Designing a minibinder against a glutamine amidotransferase domain

The target is a glutamine amidotransferase domain-containing protein from Acidobacteriota.

Target sequence: MKILVTRSDHRPFEVDRFGAAWRRAGGDPSELVFVTPAAAGDVAACGGACAGLLLTGGPDVEPARYGAAPEPGVELHPDPARDGLDLDLLARAAREEWPVLAVCYGIQVLNVFHGGTLVQDLDRAGKGGHRAPEPKDRLAHTVARRGGRWLDGCPGEFWVNSRHHQAVGRLAGALEVVAAAPDGVIEAVELRSGERFVLGVQWHPENLTQSTSLFSAPSAPPVPAAARRPDFGVCWPDHGPRTTGTGGRRCLPPSPSSAGRTSENPRSSTAWPACGGRSPTTSRG

Starting binder sequence: MSEEERERLRRERKRLQREIAMLKLAIYVIKNSWPAGLDELAERTGDPVKIRDVEAYLERMRRLREELREAERQLREVLAAERQ

The two are predicted to dock like this:
């Protein structure tokens, strides 16, 4: 069984990054078939063994893809060939009924594929705090779950990394919001109906490890007090979590921000009682 | 008959491959989204449901892998019988 994994031609590091994350989740990295716009012929070489699609991080989506013009003063770095690859594979995944996971750029292309739009620059929209500094596993803000089927193994609210300046704008009708940040930015979506696995997440699971520490998280969400009601059109149903800036949020105790910076593997594990070999996690997994 | 059985086995193999891929993608997201926080969650909630849900995915995947091996074996037998 093979899973097609899209990446940009200039992001070869995604191969090792997603391979390692796949292994950490108990997968065999040889199951991942990486494709790029320049090497899209490898899709045909997957043959009848292709059974899923994984969209990785990437450039900015070209605004014309969702019926918009570039906004004045927004710096965009599009790659139309990458957009085309991911959109074509999403169409194929729908015909073949492949499960789809869409990460970062991938959630944005997923929304566009279904007819939604994007916020072209979160900082200009007053939604700062989604481009966290290094390291790539630095926890930036919480996400709060809003039901859904495929994140039910996660807490109702948890800290994530964040390295993006675009986000889902008007949500496509075929999708539903299943997680949001405190500032109302959509962080996860699923297909609204059917049993098919289609999940988009805005954070980067591939960069989070057992060494990632909750004590590196900010002591408070990065949401300004005046921004409880977003100024821009984050489009989802009216009954969404309107109190995301105040309701249900818990900040973990303040911690050293650099607890995970000493090396790739030996992040400070002393930040959690359950880190590294706690019996309940290993005996249940 | 042999053609109909071959096509049935190919469809079954494809279905099993998709279900295994789905379970792997679901486990991937759960295990990597907060890998250090699973024990804290269990302690805070006192609720093993989320941990049990991952275990249920792993058990279902084990069964599907066995079914896939059997479907692949039967498909190889049908294809071997079609060769002269």
């Amino acid at each position: 069984m093979k899973i097609l994994v899209t990446r940009s031609d200039h992001r070869p590091f995604e191969v090792d990054r997603f391979g390692a994350a796949w292994r950490r989740a108990g997968g065999d990295p040889s199951e991942l078939v990486f494709v790029t716009p320049a090497a899209a012929g490898d899709v045909a070489a997957c043959g009848g063994a292709c059974a899923g699609l994984l969209l990785t991080g990437g450039p900015d989506v070209e605004p014309a893809r969702y019926g918009a013009a570039p906004e004045p003063g927004v710096e965009l770095h599009p790659d139309p060939a990458r957009d085309g690859l991911d959109l074509d594979l999403l169409a194929r995944a729908a015909r073949e009924e492949w499960p789809v996971l869409a990460v970062c750029y991938g959630i944005q292309v997923l929304n566009v594929f279904h007819g939604g739009t994007l916020v072209q620059d979160l900082d200009r929209a007053g939604k700062g705090g989604h481009r966290a500094p290094e390291p790539k596993d630095r926890l930036a803000h919480t996400v709060a779950r809003r039901g859904g089927r495929w994140l039910d193994g996660c807490p109702g609210e948890f800290w994530v990394n964040s390295r993006h300046h675009q986000a889902v704008g008007r949500l496509a009708g075929a999708l539903e919001v299943v997680a949001a940040a405190p500032d109302g930015v959509i962080e996860a979506v699923e297909l609204r109906s059917g049993e098919r696995f289609v999940l988009g997440v805005q954070w980067h699971p591939e960069n989070l490890t057992q060494s990632t520490s909750l004590f590196s998280a900010p002591s408070a969400p990065p949401v300004p007090a005046a921004a409880r009601r977003p100024d821009f059109g984050v489009c989802w149903p009216d009954h969404g979590p309107r109190t995301t800036g105040t309701g249900g949020r818990r900040c973990l105790p303040p911690s050293p921000s650099s607890a995970g910076r000493t090396s790739e593997n030996p992040r400070s594990s002393t930040a959690w009682p359950a880190c590294g070999g706690r019996s309940p996690t290993t005996s249940r997994g | 008959m042999s053609e109909e059985e071959r096509e049935r086995l190919r469809r079954e193999r494809k279905r099993l491959q998709r279900e295994i891929a789905m379970l792997k993608l679901a486990i991937y997201v759960i295990k990597n989204s907060w890998p250090a926080g699973l024990d804290e969650l269990a302690e805070r909630t006192g609720d093993p449901v989320k941990i049990r849900d991952v275990e249920a995915y792993l058990e279902r995947m084990r069964r599907l892998r066995e079914e896939l091996r059997e479907a692949e074996r039967q498909l190889r037998e049908v294809l071997a019988a079609e060769r002269q």

All structures and binding effects described here are predicted by computation, and none has been measured in a laboratory.

1. What does Trp34Tyr do, given that the binder's Trp34, in the loop after its first helix, rests against the target's Cys154, Pro155 and Phe158? The modelled interaction stays about the same, so the starting design remains the baseline. Tyr34 touches only Pro155, but the binder shifts and its Val49 also reaches that proline, which may make up for the smaller ring.

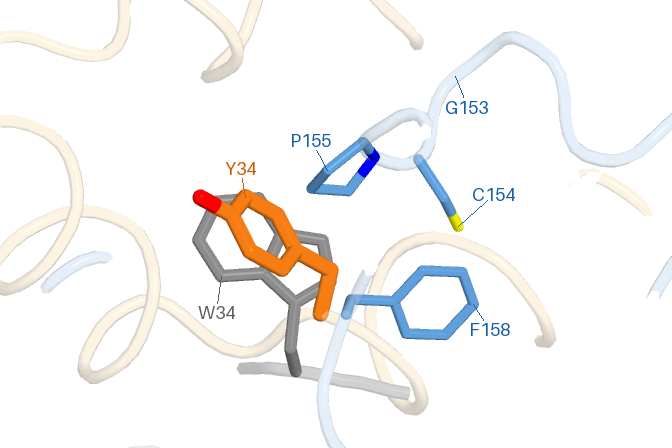
Trp34Tyr near the target's Cys154, Pro155 and Phe158, with the old side chain in gray, the new one in orange and target residues in blue. Here and below, any dashes link polar atoms that lie close in one sampled model; the text goes by what most predictions agree on, which may be fewer bonds.

2. What follows from Leu38Lys, at a position in the binder's second helix that has no consistent contact with the target? The modelled interaction is essentially unchanged, and the baseline stands. The binder moves somewhat, but the lysine finds no lasting partner either, so its charge probably has little to act on.

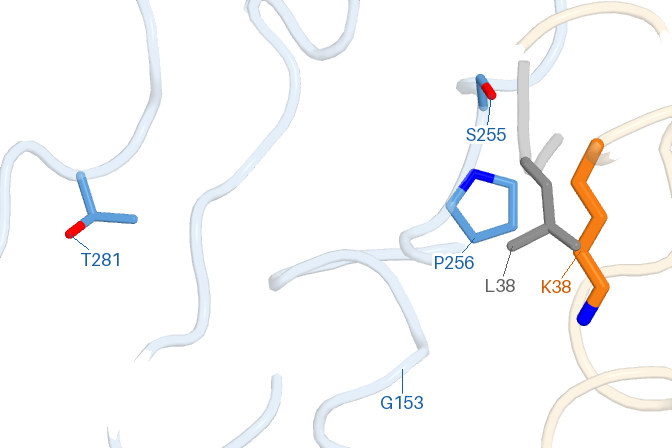
Leu38Lys with the target's Gly153, Ser255, Pro256 and Thr281.

3. How does a mutant combining Ala21Arg, Glu43Asp and Lys50Gln fare? The binder's Ala21, in the first helix, touches the target's Met1, Ile3 and Ala51, while Glu43 and Lys50, in the second and third helices, have no regular partners. The modelled interaction gets stronger, and all three substitutions enter the baseline. In a new pose, Arg21 keeps the alanine's contacts and adds hydrogen bonds to the backbone of the target's Lys2 and Ala49. Asp43 and Gln50 stay unengaged. Arginine is well suited to reaching backbone carbonyls, though this mutant alone cannot assign the credit.

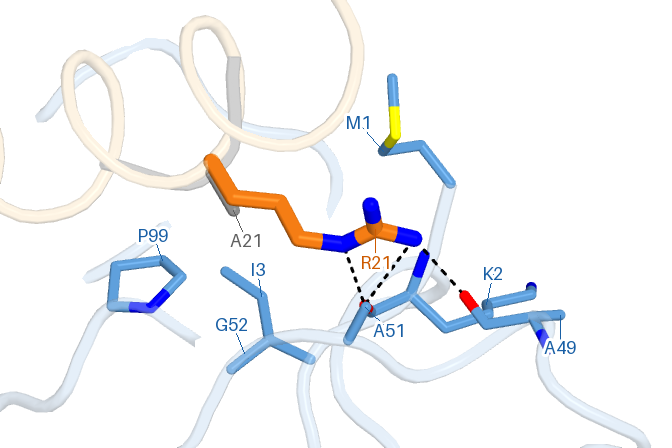
Ala21Arg with the target's Met1, Lys2, Ile3, Ala49 and Ala51.

4. What happens with Asn32Ile? Near the end of the binder's first helix, Asn32 lies against the target's Ala21 and Pro205 and hydrogen-bonds to Arg24 and the Ala21 backbone. The modelled interaction gets much weaker, and asparagine stays. Ile32 keeps the packing but neither bond. As the binder shifts, its Arg21 loses both backbone hydrogen bonds and its Leu25 leaves the target's Leu54. The missing polar group and isoleucine's branching close to the backbone may together unseat the helix.

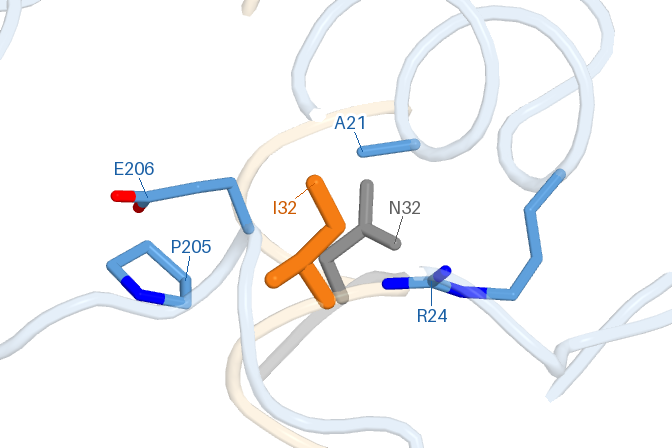
Asn32Ile with the target's Ala21, Arg24, Pro205 and Glu206, the old binder overlaid on the new pose.

5. And what of Asn32Lys, which replaces the same asparagine and its bonds to the target's Ala21 and Arg24? This time the modelled interaction holds roughly level, and the baseline is retained. Lys32 touches the target's Ala21, Pro205 and Glu206 and hydrogen-bonds to the Leu208 backbone, while the binder's Lys31 gains a bond to the Arg24 backbone. These gains plausibly offset the lost bonds and the positive charge now sitting near Arg24.

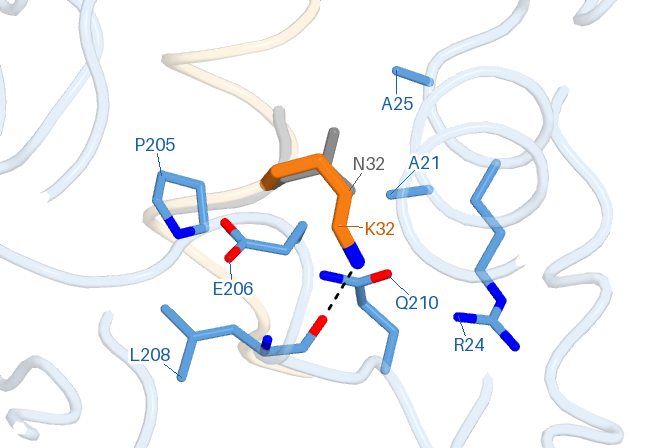
Asn32Lys with the target's Ala21, Arg24, Pro205, Glu206 and Leu208, the old binder overlaid on the new pose.

6. What is the effect of Lys14His, at a position in the binder's first helix with no stable hold on the target? The modelled interaction gets stronger, and His14 joins the baseline. The pose shifts, yet histidine makes no steady contact either, so the contacts do not explain the gain.

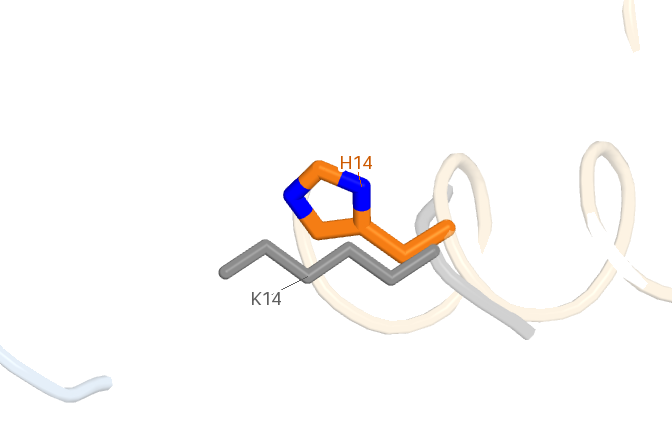
Lys14His, with no target residue close enough to be drawn.

7. What comes of Tyr28Phe, where the binder's first helix sets a tyrosine among the target's Phe18, Ala21, Trp22, Ala25 and Leu101? The modelled interaction becomes far weaker, so tyrosine is kept. Phe28 touches the same residues, but the binder adopts a different pose. The hydroxyl may help position the ring, although no hydrogen bond is seen for it and the contacts leave the loss unexplained.

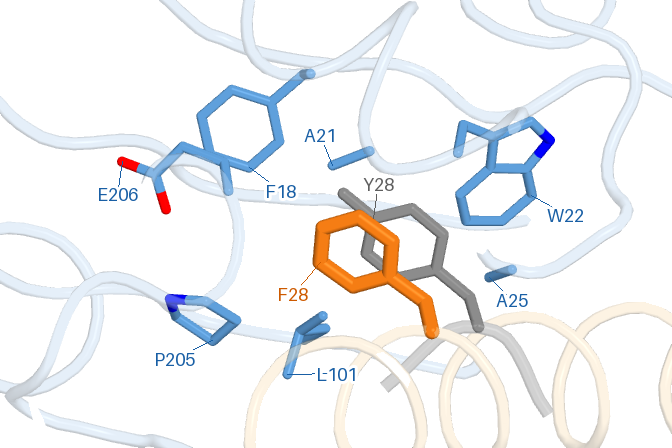
Tyr28Phe with the target's Phe18, Ala21, Trp22, Ala25 and Leu101.

8. How does the complex respond to Gln50Leu, which replaces a glutamine in the binder's third helix that has no regular target partner? There is no real change in the modelled interaction, and Gln50 remains. Leu50 meets the target's Trp272, and the binder's Ala36 forms a backbone hydrogen bond with the target's Leu214. These additions lie outside the main patch and apparently count for little.

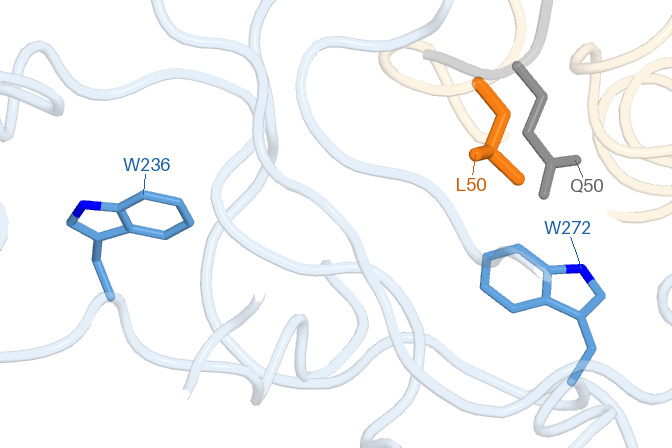
Gln50Leu with the target's Trp236 and Trp272.

9. What does Arg21Ala do on its own, given that the binder's arginine touches the target's Met1, Ile3 and Ala51 and bonds to the backbone of Lys2 and Ala49? The modelled interaction gets weaker, and Arg21 is retained. Alanine preserves the packing, but the hydrogen bonds vanish and the pose changes. With Asp43 and Gln50 still present, this isolates the arginine's contribution, which probably comes from those bonds.

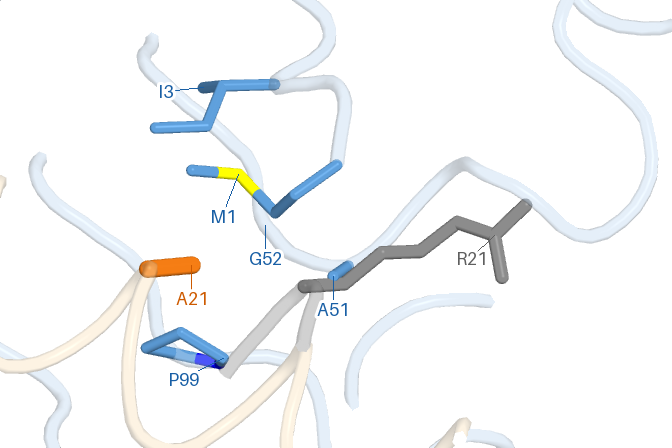
Arg21Ala with the target's Met1, Ile3 and Ala51, the old binder overlaid on the new pose.

10. What if Arg21Ala is joined by Ser33Thr and Trp34Tyr? Besides the binder's Arg21, bonded to the target's backbone, these replace Ser33, which touches and hydrogen-bonds to the target's Trp203, and Trp34, which now rests only on Pro155. A weaker modelled interaction results, and none is carried forward. In a changed pose, Thr33 keeps the Trp203 bond and adds Phe158, while Tyr34 covers Cys154, Pro155 and Phe158. Ala21 again lacks the backbone bonds, which could be enough to explain the decline.

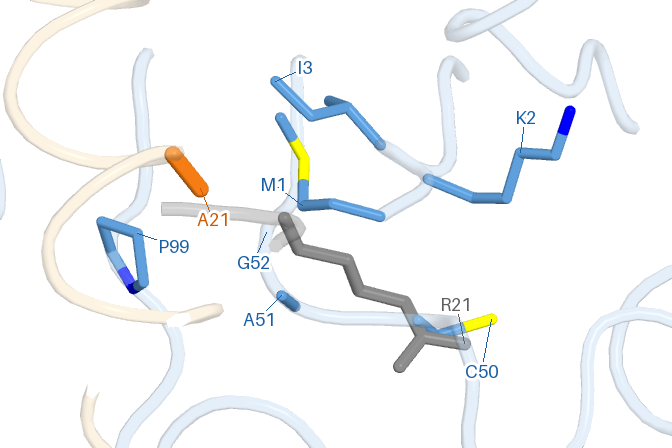
The Arg21Ala substitution of this mutant, with the target's Met1, Lys2, Ile3 and Ala51.

11. Where does Ser33Tyr lead, replacing the serine that bonds to the target's Trp203 from the end of the binder's first helix? The modelled interaction weakens sharply, and serine stays. Tyr33 loses Trp203 and lies against Cys154, Pro155 and Phe158 instead. The binder's Leu25 and Val29 also lose the target's Leu54 and Leu151, respectively. The ring is probably too large to sit where serine or threonine does, and displaces the helix.

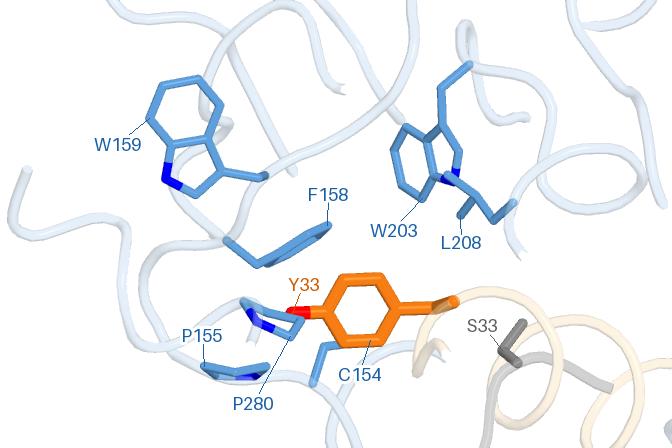
Ser33Tyr with the target's Cys154, Pro155, Phe158 and Trp203.

12. What about Leu79Arg, late in the binder's third helix, where the leucine makes no sustained target contact? The modelled interaction is much as before, leaving the baseline in place. Despite a shift in pose, Arg79 also stays clear of the target, which likely explains the indifference.

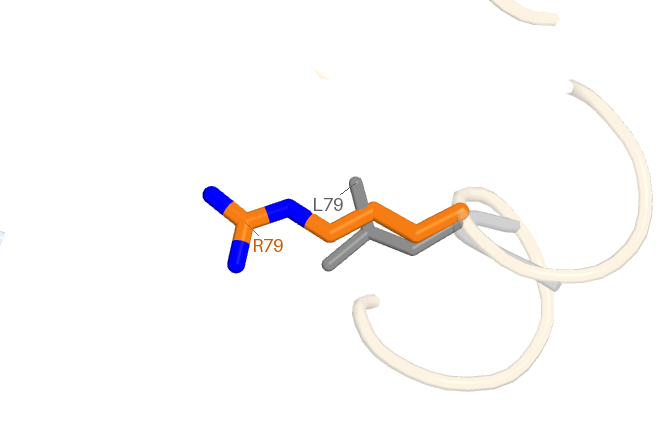
Leu79Arg, with the old binder overlaid on the new pose and no target residue near enough to be drawn.

13. What is the result of Leu25Asp, when this leucine in the binder's first helix sits among the target's Ile3, Trp22, Leu54, Pro99, Leu101 and Phe197? The modelled interaction gets much weaker, and Leu25 is kept. No reliable bound arrangement emerges, so new contacts cannot be described. Aspartate would probably have to bury a charge in a hydrophobic pocket while filling less of it.

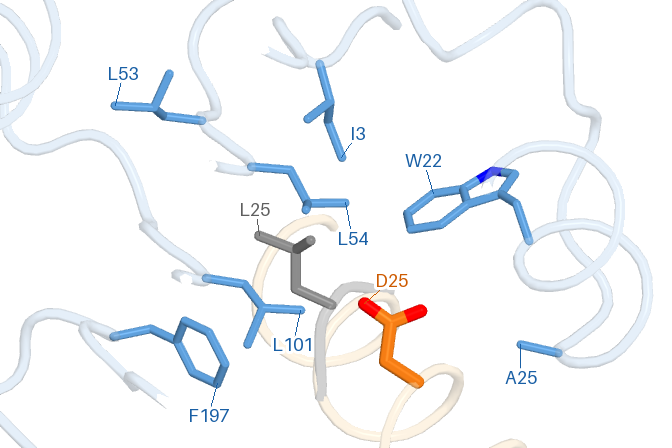
Leu25Asp overlaid on the baseline pose, with the target's Ile3, Trp22, Leu54, Leu101 and Phe197.

14. How do Arg21Ala, Asn32Leu and Ser33Thr behave together? The binder's original residues hydrogen-bond to the target's Lys2 and Ala49, to Ala21 and Arg24, and to Trp203, respectively. The modelled interaction gets weaker, so the baseline continues. In a different pose, only Thr33 keeps its bond, and it also touches Cys154 and Phe158. Leu32 rests against the target's Ala21, Arg24, Ala25 and Pro205. Losing the arginine could account for the decline. The drop is milder than with Asn32Ile, hinting that shape matters at position 32 as well as polarity, though the other substitutions blur the comparison.

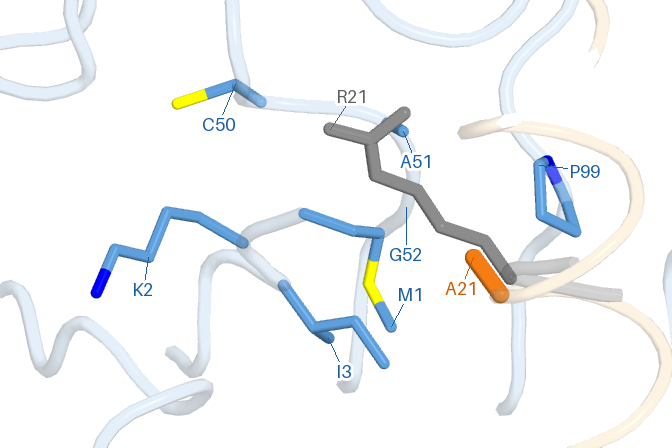
The Arg21Ala substitution of this mutant, with the target's Met1, Lys2, Ile3 and Ala51.

15. What do Leu25Phe, Tyr28Glu and Glu40Tyr do in combination? The binder's Leu25 occupies the pocket around the target's Ile3, Leu54 and Phe197, Tyr28 lies by Phe18 and Trp22, and Glu40, in the second helix, has no steady partner. The modelled interaction is far weaker, and all three are dropped. The binder cannot be placed with confidence. Phenylalanine may crowd the pocket and glutamate may bring charge onto a nonpolar surface, but their effects cannot be separated.

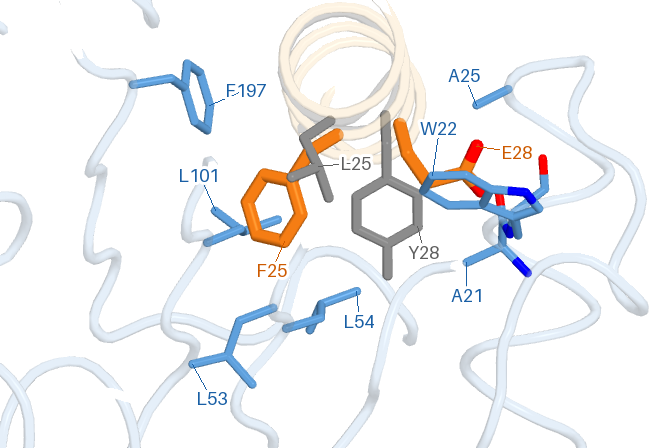
Leu25Phe and Tyr28Glu overlaid on the baseline pose, with the target's Ala21, Trp22, Leu54, Leu101 and Phe197.

16. What happens when Glu7Ser, Ala26Trp and Asn32Lys all enter the binder's first helix? Glu7 has no regular contact, Ala26 touches the target's Trp150, and Asn32 bonds to the target's Ala21 and Arg24. The modelled interaction becomes much weaker, and the baseline is unchanged. The complex is too uncertain to yield new contacts. Since Asn32Lys alone was tolerated on an earlier baseline, crowding between Trp26 and the target's Trp150 is a reasonable but untested suspicion.

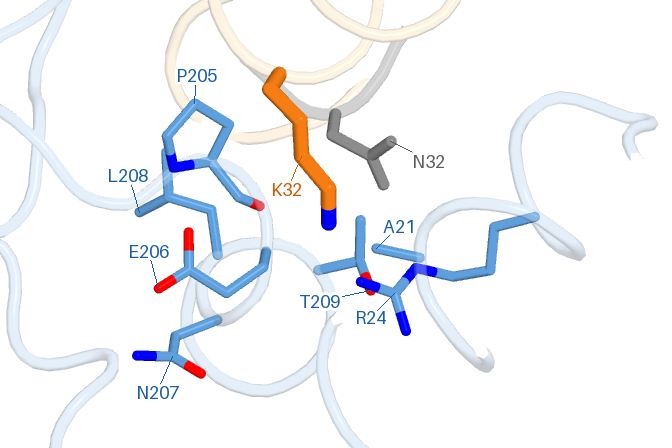
Asn32Lys overlaid on the baseline pose, with the target's Ala21, Arg24, Pro205, Glu206 and Leu208.

17. What does Arg60Lys change, given that this arginine in the binder's third helix touches the target's Asp152 and Gly153, forms a salt bridge with Asp152 and bonds to the Arg149 backbone? The modelled interaction remains about level, and Arg60 stays. Lysine loses the backbone bond but keeps the packing and the salt bridge, suggesting that the bond is dispensable.

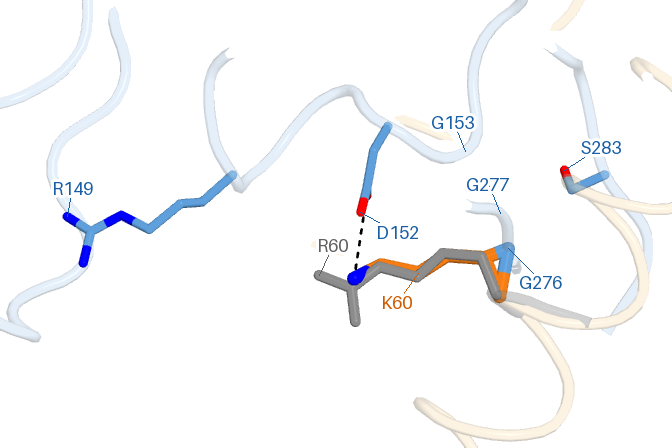
Arg60Lys with the target's Arg149, Asp152 and Gly153, the old binder overlaid on the new pose.

The best design overall is mutant 6, which carries Lys14His, Ala21Arg, Glu43Asp and Lys50Gln. Its modelled interaction is stronger than that of the starting design, and its interface is predicted with confidence.

Final binder sequence: MSEEERERLRRERHRLQREIRMLKLAIYVIKNSWPAGLDELADRTGDPVQIRDVEAYLERMRRLREELREAERQLREVLAAERQ

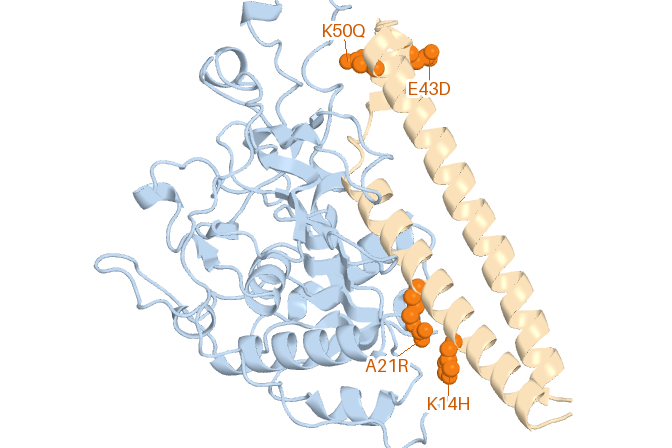
The whole final complex, with the target in pale blue, the binder in pale orange and side chains that differ from the start as orange spheres.

The predictions favor a binder whose first helix carries the interface. At its centre, they favor leucine at position 25 in the target's hydrophobic pocket around Ile3, Trp22, Leu101 and Phe197, and tyrosine at 28 beside the target's Phe18 and Trp22. Polar contacts flank this core. Arginine at 21 reaches the target's backbone at Lys2 and Ala49, asparagine or lysine at 32 supplies hydrogen bonding, and a small hydroxyl-bearing residue at 33, preferably the original serine, meets the target's Trp203. Either arginine or lysine at 60 pairs with the target's Asp152. Histidine is favored at 14 for reasons that remain unclear, while 34, 38, 50 and 79 tolerate the single substitutions tried.

The predictions disfavor a negative charge at 25, phenylalanine at 28, isoleucine at 32, a large ring at 33 and alanine at 21. Bulkier residues at 25 or 26 and glutamate at 28 also deserve caution, although each was tested only alongside other substitutions.